Biochemist: The target here is a TOG domain-containing protein of the XMAP215/Dis1/CLASP family, from Eumetazoa, and the binder is a nanobody. Both chains are numbered sequentially from their first residue.
The target sequence: MAEEVDFNKLPLEERVQHKVWKARVSGYEGCVKHFKTIDDENSNEFSKYVSLLKKFVVDSNAVAQEKGLDAVLTFVECASPTISGRY
The starting nanobody: QVQLVESGGGSVQPGESLRLSCQASGRILGIPTMAWYRQAPGKQRELVARISHTGRIKYGDSAWGRFTISRDNTRNTVYLQMTSLNVEDTAVYYCNGYAVILGDTLEVEPYWGRGTQVTVSS

Folding the sequences together gives this model.
């Protein structure tokens, strides 16, 4: 039997752009957790995702799209207005 | 068109309780932060409480210990449970939120409701 791929071992930036929708769900859920741990609202950790955020909410898979929205809303809550207002 | 609509205001006696609601409507993706402000006659508008979609809460000085903010993300609705009301709580209560809207790009814009009157008198 084929082994299931463990998407949780891939970097977050790779997961959210992955061709497999379940990997993107893993990435979005990981982003929610990651953004909440960042103390500095101006961190470069937020800046990495700015160009990807629209893709999160227009994800072609309905389940992934819902999780992508959660990640975007968390981003806007946690990142500084300067970063979060540039979508 | 995005709208924030408050309800639940009214007249009560000191010591009584009220629950305010604010519902967001329109083509929005979500509202990361929703808040209640109030303005009494002759006073500046002040923060009563703020809540994020992840549940982080901040209370203004006048609300601490007596008021509770909560939200229902599935209905884009925020609530303010007010207890132990006194005459100094008489004010217009305003709902505020930043809505995320999908246009050509993602946009984050502030919106205000028209307010709901709360009157506390014997």
């Amino acid at each position: 039997m084929a082994e299931e791929v463990d998407f949780n071992k891939l970097p977050l930036e790779e997961r959210v752009q992955h061709k497999v929708w379940k990997a993107r769900v893993s990435g979005y859920e990981g982003c929610v957790k990651h953004f909440k741990t960042i103390d500095d609202e101006n961190s470069n950790e937020f800046s990495k995702y700015v160009s990807l955020l629209k893709k999160f909410v227009v994800d072609s898979n309905a389940v992934a799209q819902e999780k992508g929205l959660d990640a975007v809303l968390t981003f806007v809550e946690c990142a500084s207005p300067t970063i979060s207002g540039r979508y | 068109q995005v709208q924030l609509v408050e309800s639940g205001g009214g007249s009560v006696q000191p010591g009584e309780s009220l629950r305010l609601s604010c519902q967001a409507s329109g083509r929005i993706l979500g509202i990361p932060t929703m808040a209640w402000y109030r303005q009494a006659p002759g006073k500046q508008r002040e923060l009563v409480a703020r809540i994020s979609h992840t549940g982080r809460i901040k209370y203004g000085d006048s609300a601490w210990g007596r008021f509770t903010i909560s939200r229902d993300n599935t209905r884009n609705t925020v609530y303010l449970q007010m207890t132990s009301l006194n005459v100094e709580d008489t004010a217009v209560y305003y709902c505020n939120g930043y809505a995320v809207i999908l246009g050509d790009t993602l946009e984050v814009e502030p919106y205000w409701g028209r307010g709901t009157q709360v009157t506390v008198s014997s």
What chemical problem does this site pose?

Structural biologist: It is a mixed surface. The target's Leu53, Val57, Val72, Leu73 and Val76 offer grease, while its Lys54 and Glu77 put opposite charges among them. A binder has to bury the first group without leaving the second unsatisfied. The starting design tries this with Leu29 and Pro32 in CDR1, Ser52, His53 and Thr54 in CDR2, and a long CDR3. Everything we discuss is computed, not measured: models generate the complexes, and scoring those interfaces gives the predicted effects on binding.

Biochemist: Begin with L29A. In the starting design, CDR1's Leu29 lies against the target's Val57. Is the L29A variant predicted to bind the target more strongly?

Structural biologist: No, it appears to bind far more weakly, so the starting design remains the incumbent. The model finds no reliable placement for Ala29, so there are no new contacts to read. A likely reason is lost bulk: alanine has little side chain to cover a valine.

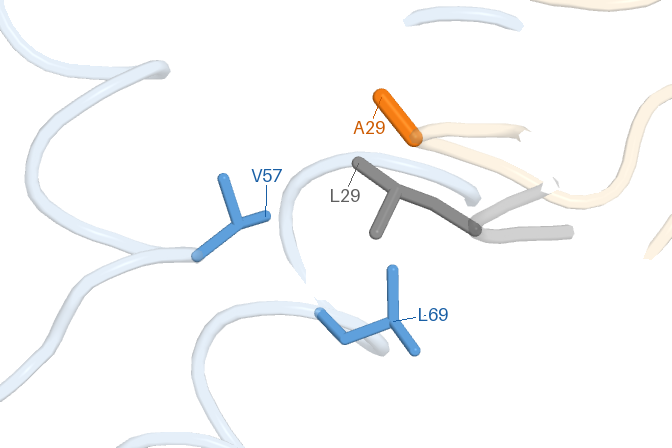
L29A laid onto the earlier design's pose, with the old side chain in gray, the new one in orange and the target's Val57 and Leu69 in blue. Each close-up shows one of several predicted models, with close polar atoms joined by dashes; the description keeps to bonds found in a majority of the models.

Biochemist: Next is a double substitution on that same design, P32A+V100L. CDR1's Pro32 touches the target's Leu73, Val76 and Glu77, and CDR3's Val100 touches Leu73. Is this variant better, worse, or the same as the running best for binding the target?

Structural biologist: Better, by the prediction, and it becomes the incumbent. Ala32 keeps Val76 and Glu77 but gives up Leu73, while Leu100 covers both Val72 and Leu73. Around them, the binder's His53 gains hydrogen bonds to the target's Asp70 and, through its backbone, Glu77. Thr33's backbone also bonds to Glu77, while Ser52 and Thr54 lose their hydrogen bonds there. Leucine's extra length probably helps on this greasy patch, but the two changes arrive together and cannot be credited separately.

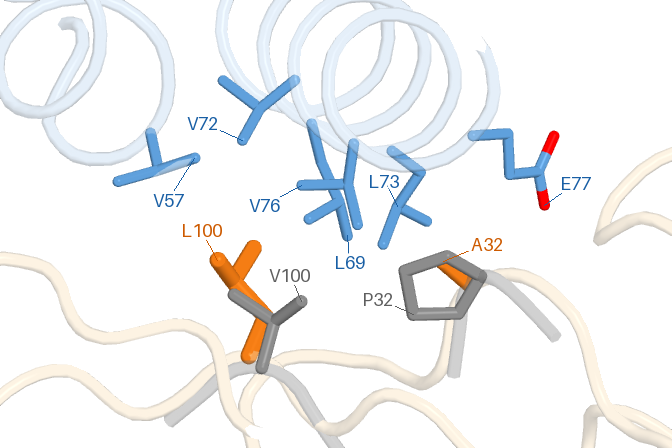
P32A and V100L, with the target's Val57, Leu69, Val72, Leu73, Val76 and Glu77.

Biochemist: Now L29A again, this time on the new incumbent, where Leu29 still rests on the target's Val57. How does it change affinity for the target?

Structural biologist: It probably lowers it, so the incumbent stays. This time the pose can be read: Ala29 only grazes Val57 and Leu69. The backbone of the binder's Gly103 gains a hydrogen bond to the target's Lys54, yet the prediction is still worse. The same inference holds as before: too little hydrophobic bulk at 29.

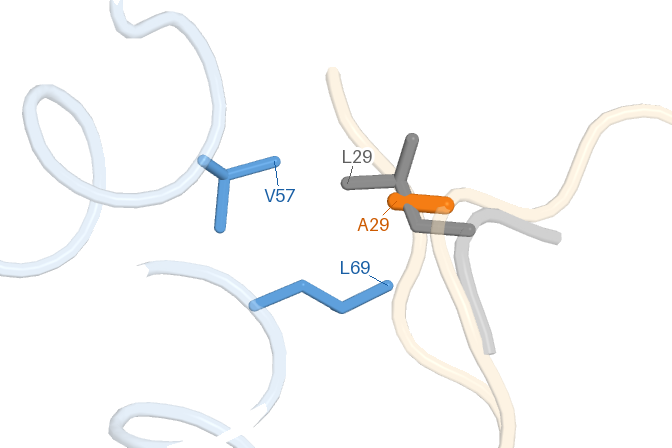
L29A on the improved background, with the target's Val57 and Leu69.

Biochemist: The following step pairs S52H in CDR2 with L106K in CDR3. Ser52 has only a slight contact with the target's Glu77, whereas Leu106 is buried against Leu53, Lys54 and Val57. Is the S52H+L106K variant predicted to bind more strongly?

Structural biologist: No, it appears to bind far more weakly, and the incumbent is kept. Neither new residue has a trustworthy position in the model. Lys106 would bring a positive charge to a greasy spot beside the target's own Lys54, which is a plausible cause. The pairing leaves His52's share unknown.

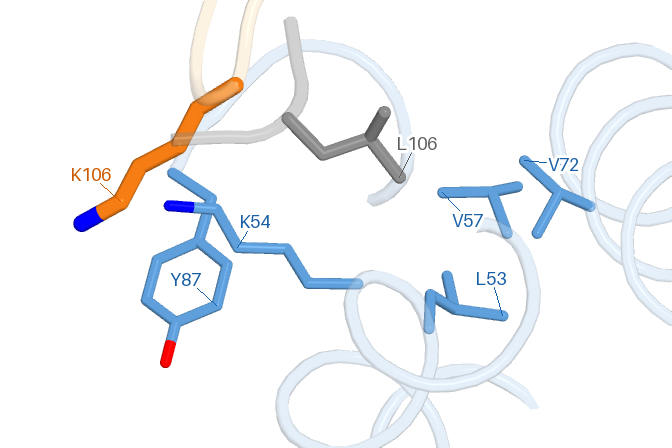
L106K, with the target's Leu53, Lys54, Val57, Val72 and Tyr87.

Biochemist: What about L29Y+P110V? Leu29 covers the target's Val57, and CDR3's Pro110 has no lasting contact. Is this variant better, worse, or the same as the running best?

Structural biologist: Worse, according to the prediction, so nothing is carried forward. Tyr29 still lies on Val57, and its side chain hydrogen-bonds to that residue's backbone. Val110 makes a marginal contact with the target's Tyr87, and Gly103's backbone bonds to Lys54. On paper that is a gain, so the contacts don't explain the result.

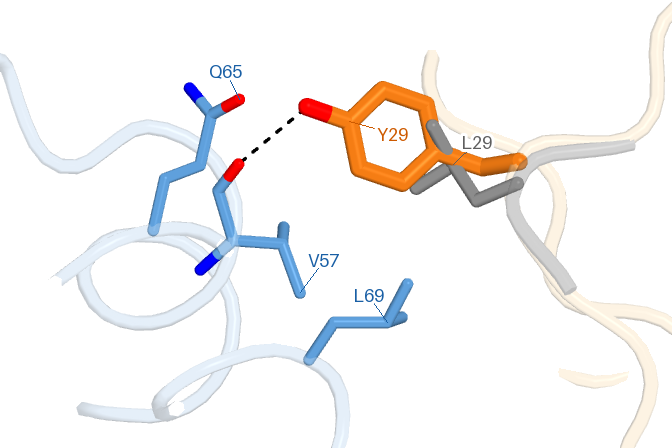
L29Y, with the target's Val57, Gln65 and Leu69.

Biochemist: Then G30P+D104Y. CDR1's Gly30 lightly meets the target's Leu73, and CDR3's Asp104 hydrogen-bonds to Lys54 through its backbone. How does this pair change affinity?

Structural biologist: It probably lowers it by a large margin, and the incumbent stands. The model settles on no dependable pose for Pro30 or Tyr104. One possible factor is that tyrosine removes a negative charge from the neighborhood of the target's positive Lys54, but proline at 30 could equally be to blame.

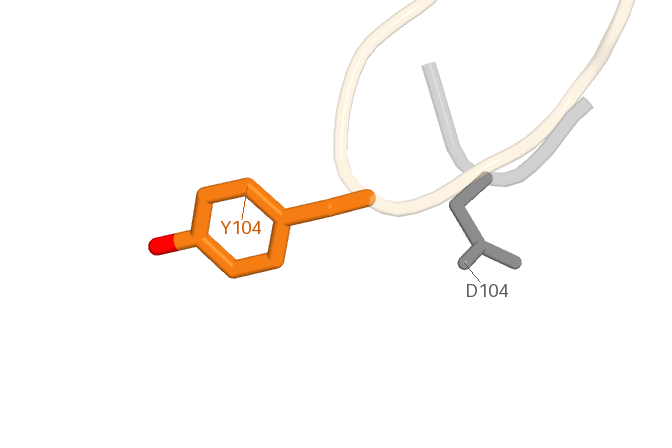
D104Y, with no target residue close enough to be drawn.

Biochemist: A related pair is G30A+D104L, replacing the same two residues with the same starting contacts: Gly30 near Leu73, and Asp104's backbone bonded to Lys54. Is it predicted to bind more strongly?

Structural biologist: No, it appears to bind far more weakly, leaving the incumbent in place. Again, neither new side chain can be placed with confidence. Leucine, like tyrosine, lacks aspartate's negative charge, so the earlier inference still fits, though the change at 30 again clouds it.

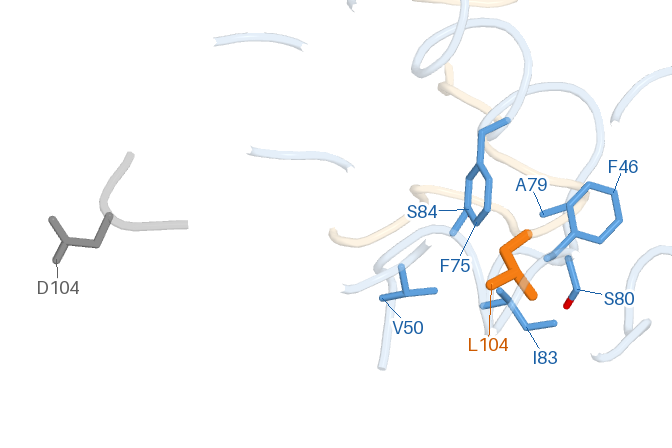
D104L laid onto the earlier design's pose, with the target's Phe46, Val50, Phe75, Ala79, Ser80, Ile83 and Ser84.

Biochemist: Next, S52N+Y98T. Ser52 has that slight contact with the target's Glu77, while CDR3's Tyr98 lies against Arg86. Better, worse, or the same as the running best?

Structural biologist: Better, on the predictions, and this variant is the new incumbent. Asn52 now packs firmly against Glu77. Thr98 gives up Arg86 for a faint contact with Val76, and the binder's Thr105 settles on Tyr87. Asparagine is larger than serine and still polar, which plausibly suits a glutamate, but the prediction belongs to the pair.

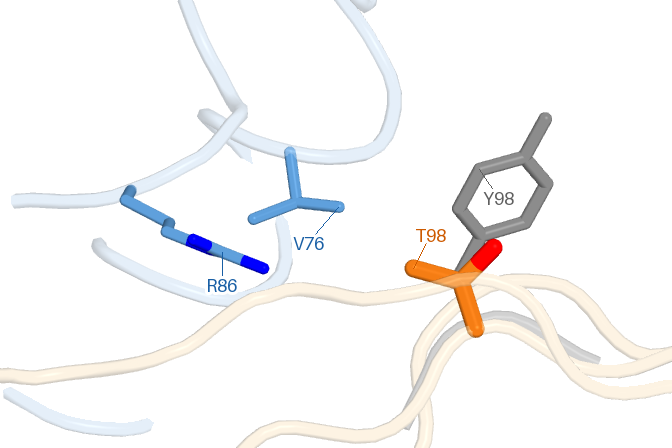
Y98T, with the target's Val76 and Arg86.

Biochemist: On that background comes A32V+L106V. Ala32 touches the target's Val76 and Glu77. Leu106 covers Leu53, Lys54, Val57 and Tyr87, and shares a backbone-to-backbone hydrogen bond with Tyr87. What happens to affinity?

Structural biologist: It probably falls, and by a lot, so the incumbent is unchanged. Val32 adds Leu73 to its contacts, but Val106 keeps only Leu53 and Lys54. Also gone are Thr33's backbone bond to Glu77, His53's bond to Asp70 and Leu102's contact with Val58. Valine's shorter side chain may not fill the space at 106, though Val32 may contribute to the loss.

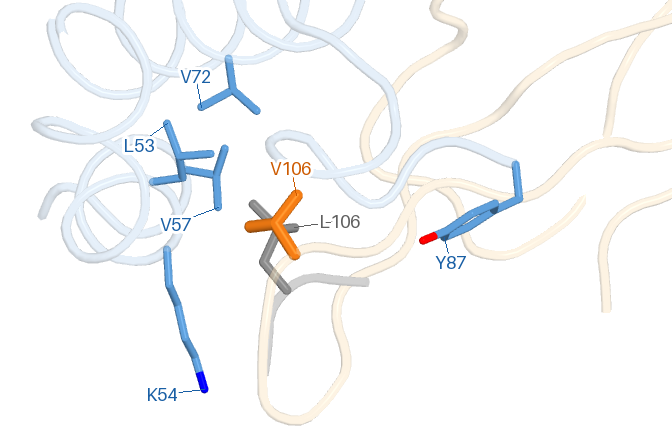
L106V, with the target's Leu53, Lys54, Val57, Val72 and Tyr87.

Biochemist: A gentler pair is D104N+L106I. Asp104 bonds to the target's Lys54 through its backbone, and Leu106 has the contacts just described. Is this variant predicted to bind more strongly?

Structural biologist: No, it appears to bind more weakly, and the incumbent holds. Asn104 preserves the backbone bond to Lys54. Ile106 covers Leu53, Lys54, Val57 and Val72 but loses Tyr87, including the backbone bond. Isoleucine's different shape and the missing charge at 104 are both possible causes, and this step cannot separate them.

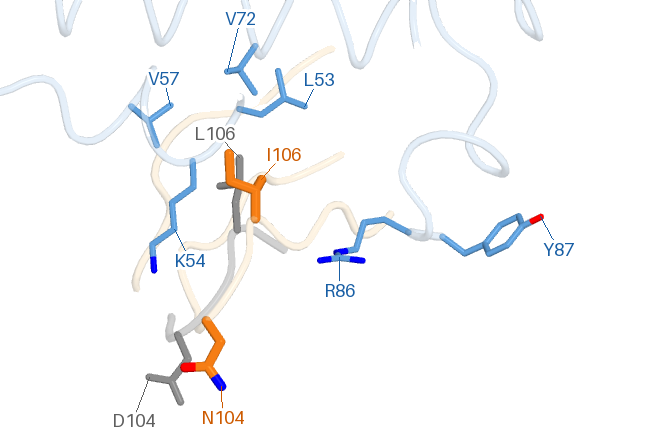
L106I and D104N, with the target's Leu53, Lys54, Val57, Val72, Arg86 and Tyr87.

Biochemist: Now a single substitution in CDR1, I31L. Ile31 makes only a light contact with the target's Leu73. Is it better, worse, or the same as the running best?

Structural biologist: About the same, as predicted, so the incumbent is retained. Leu31 has the same light contact with Leu73. The two side chains are similar in size and greasiness, and the position sits at the margin of the interface.

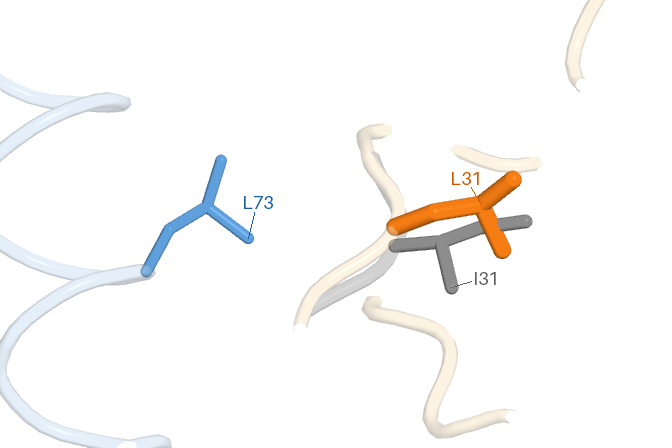
I31L, with the target's Leu73.

Biochemist: Next is N52F+L102G. Asn52 packs against the target's Glu77, and CDR3's Leu102 covers Lys54 and Val58. How does the pair change affinity?

Structural biologist: It probably lowers it greatly, and the incumbent remains. Phe52 still lies on Glu77, but Gly102 has no lasting contact. Thr54 gains Lys36 and hydrogen bonds to Glu77, while Leu29 loses Val57, Ala32 loses Glu77 and Thr33 loses its backbone bond. Glycine has no side chain with which to cover Val58, a likely part of the cost. Phenylalanine's part is unresolved.

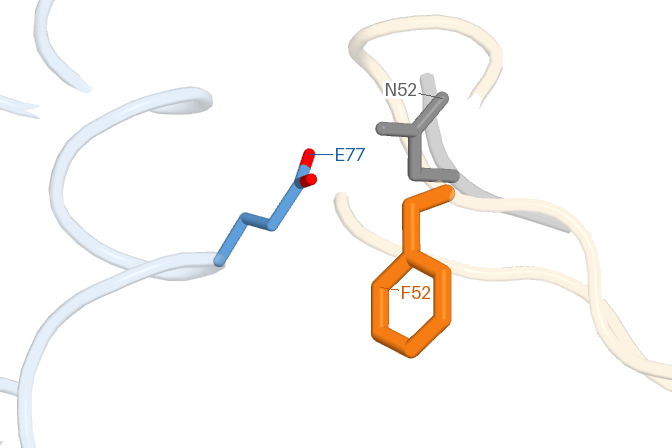
N52F, with the target's Glu77.

Biochemist: V108L stands alone. CDR3's Val108 fits against the target's Val76 and Tyr87. Is the leucine variant predicted to bind more strongly?

Structural biologist: No, it appears to bind more weakly, so the valine is kept. Leu108 holds Val76 but loses Tyr87, and Thr105 loses Tyr87 as well. The larger side chain may simply fit poorly here.

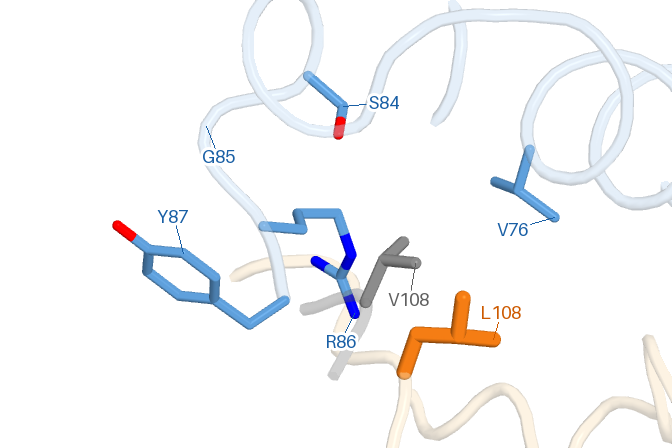
V108L, with the target's Val76, Ser84, Gly85, Arg86 and Tyr87.

Biochemist: Another single substitution is L106Q, at the leucine that covers the target's Leu53, Lys54, Val57 and Tyr87 and shares a backbone bond with Tyr87. Better, worse, or the same?

Structural biologist: Worse, in the model's estimate, and the incumbent stands. Gln106 makes only weak contacts with Lys54, Val57, Val58 and Tyr87. Leu100 also loses Leu73, and Leu102 loses Lys54 and Val58. Glutamine is nearly as long as leucine but polar, so the probable problem is a polar group in a greasy setting.

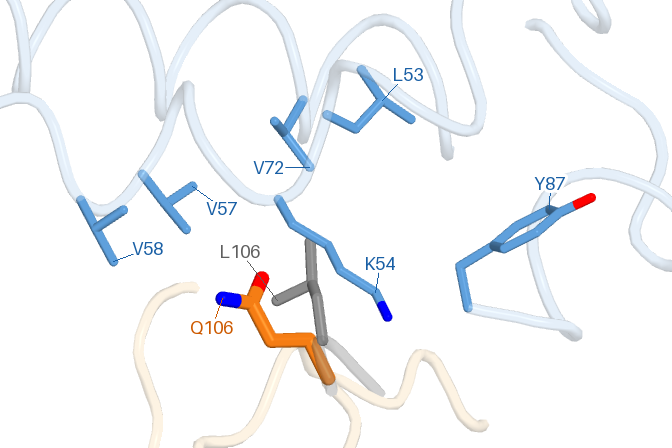
L106Q, with the target's Leu53, Lys54, Val57, Val58, Val72 and Tyr87.

Biochemist: Then T33N in CDR1. Thr33 hydrogen-bonds to the target's Glu77 through its backbone. How does asparagine change affinity?

Structural biologist: It probably raises it, and T33N joins the incumbent. Asn33 keeps the backbone bond, and its side chain now packs on Glu77 too. A somewhat larger polar side chain beside a glutamate is a reasonable explanation, and with no partner substitution, the predicted gain belongs to this change.

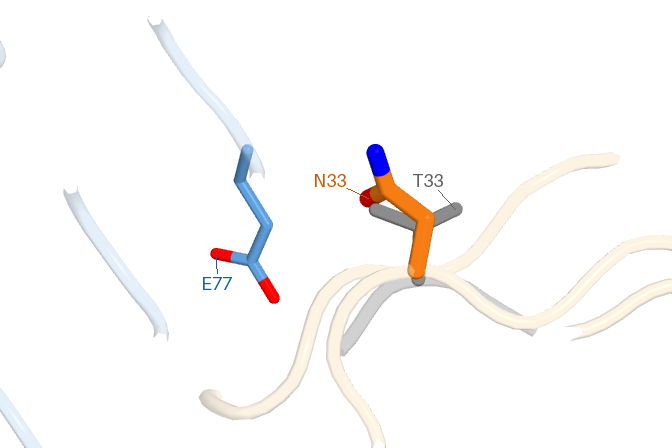
T33N, with the target's Glu77.

Biochemist: On this newest background, take L29S+H53Y. Leu29 now covers the target's Val57 and Leu69. His53 bonds to Asp70 and Glu77, also bonds to Glu77 through its backbone, and packs on Leu73, Thr74 and Glu77. Is the pair predicted to bind more strongly?

Structural biologist: No, it appears to bind far more weakly, and the incumbent is kept. Ser29 only skims Val57 and Leu69. Tyr53 keeps its bond to Asp70, its backbone bond to Glu77 and its packing on Leu73, but loses the side-chain bond to Glu77 and the contact with Thr74. Asn33 loses both its contacts with Glu77, while Gly103's backbone gains a bond to Lys54. Serine is small and polar where grease is needed, a likely contributor, though not one this pair isolates.

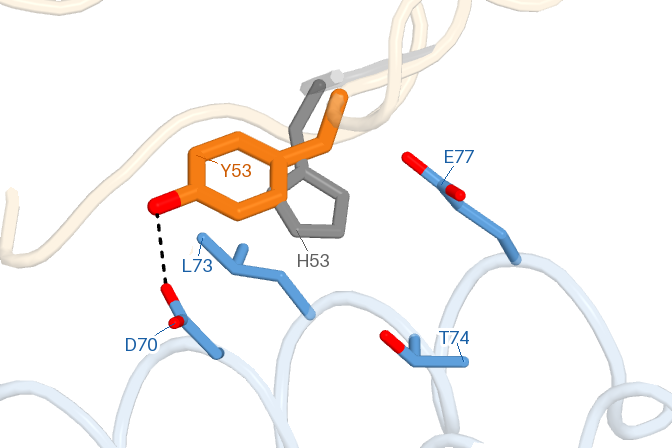
H53Y, with the target's Asp70, Leu73, Thr74 and Glu77.

Biochemist: Next, G30N+G103R. Gly30 slightly touches the target's Leu73, and CDR3's Gly103 slightly touches Lys54. Better, worse, or the same as the running best?

Structural biologist: Far worse, if the prediction holds, so both glycines stay. Asn30 actually gains packing on Leu69 and Leu73, whereas Arg103 has no stable contact. Arginine's positive charge near the target's Lys54 is a plausible source of repulsion, but Asn30 is not cleared.

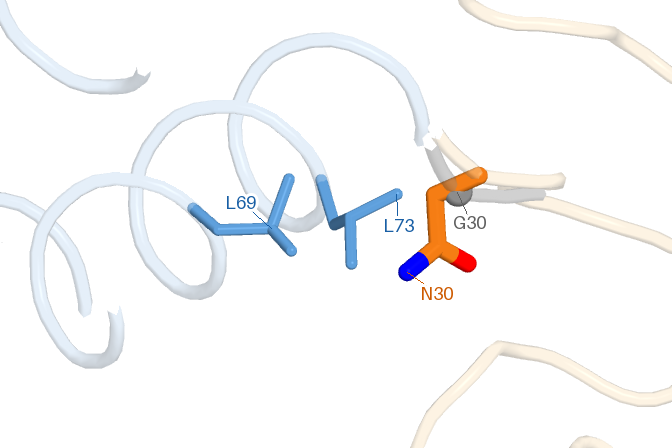
G30N, with the target's Leu69 and Leu73.

Biochemist: And N52A+L100M? Asn52 packs on the target's Glu77, and Leu100 on Val72 and Leu73. What does this pair do to affinity?

Structural biologist: It probably lowers it substantially, and the incumbent survives. Met100 still covers Val72 and Leu73, but Ala52 hardly reaches Glu77, and His53 loses its bond to Asp70. The smaller, nonpolar alanine is the likelier weak point, though methionine cannot be excluded.

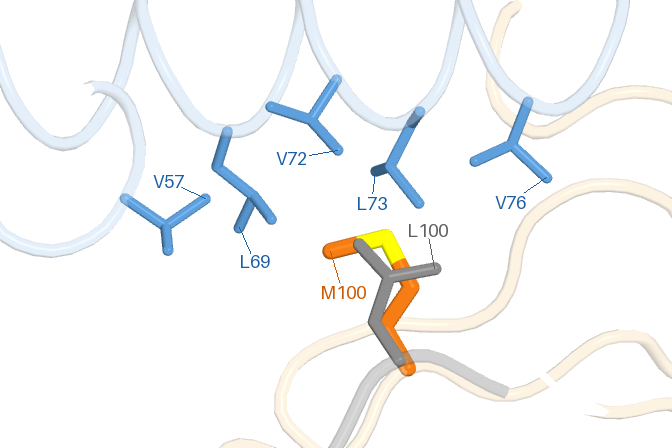
L100M, with the target's Val57, Leu69, Val72, Leu73 and Val76.

Biochemist: So which design is best overall?

Structural biologist: The one that T33N completes. It carries P32A, T33N, S52N, Y98T and V100L, and is predicted to bind far better than the starting design.
The final nanobody: QVQLVESGGGSVQPGESLRLSCQASGRILGIANMAWYRQAPGKQRELVARINHTGRIKYGDSAWGRFTISRDNTRNTVYLQMTSLNVEDTAVYYCNGTALILGDTLEVEPYWGRGTQVTVSS

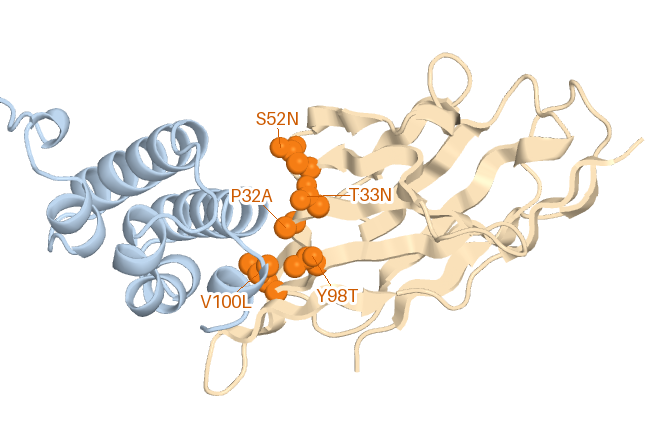
The whole final complex, with the target in pale blue, the binder in pale orange and the side chains that differ from the start as orange spheres.

Biochemist: What, then, does this target want from a binder?

Structural biologist: The predictions favor grease on grease, framed by polar contacts.

Position 29 favors leucine over the target's Val57 and Leu69. Alanine alone is predicted worse on two backgrounds, and serine and tyrosine fail in pairs. Position 106 favors leucine too: glutamine alone is worse, and lysine, valine and isoleucine all sit in losing pairs. Leucine at 100 and 102 covers Val72, Leu73 and Val58, though the evidence there comes only from pairs. Position 108 prefers valine to the larger leucine.

Around the target's Glu77, medium-sized polar side chains do well. Asn33 has the clearest support, because it is tested alone. Asn52 arrives in a winning pair, and its histidine, phenylalanine and alanine alternatives all appear in losing ones. His53 links Asp70 and Glu77, and is best left alone.

Near the target's Lys54, keep Asp104 and avoid adding positive charge, as Lys106 and Arg103 do, with the caution that every test of those changes is a paired one. Gly30 is also safest kept, since proline, alanine and asparagine all occur in losing pairs. Position 31 is forgiving: isoleucine and leucine are predicted to be equivalent.

The broader lesson is that extra contacts do not guarantee a better prediction. Tyr29 and Asn30 both gain some, and their variants still fall behind.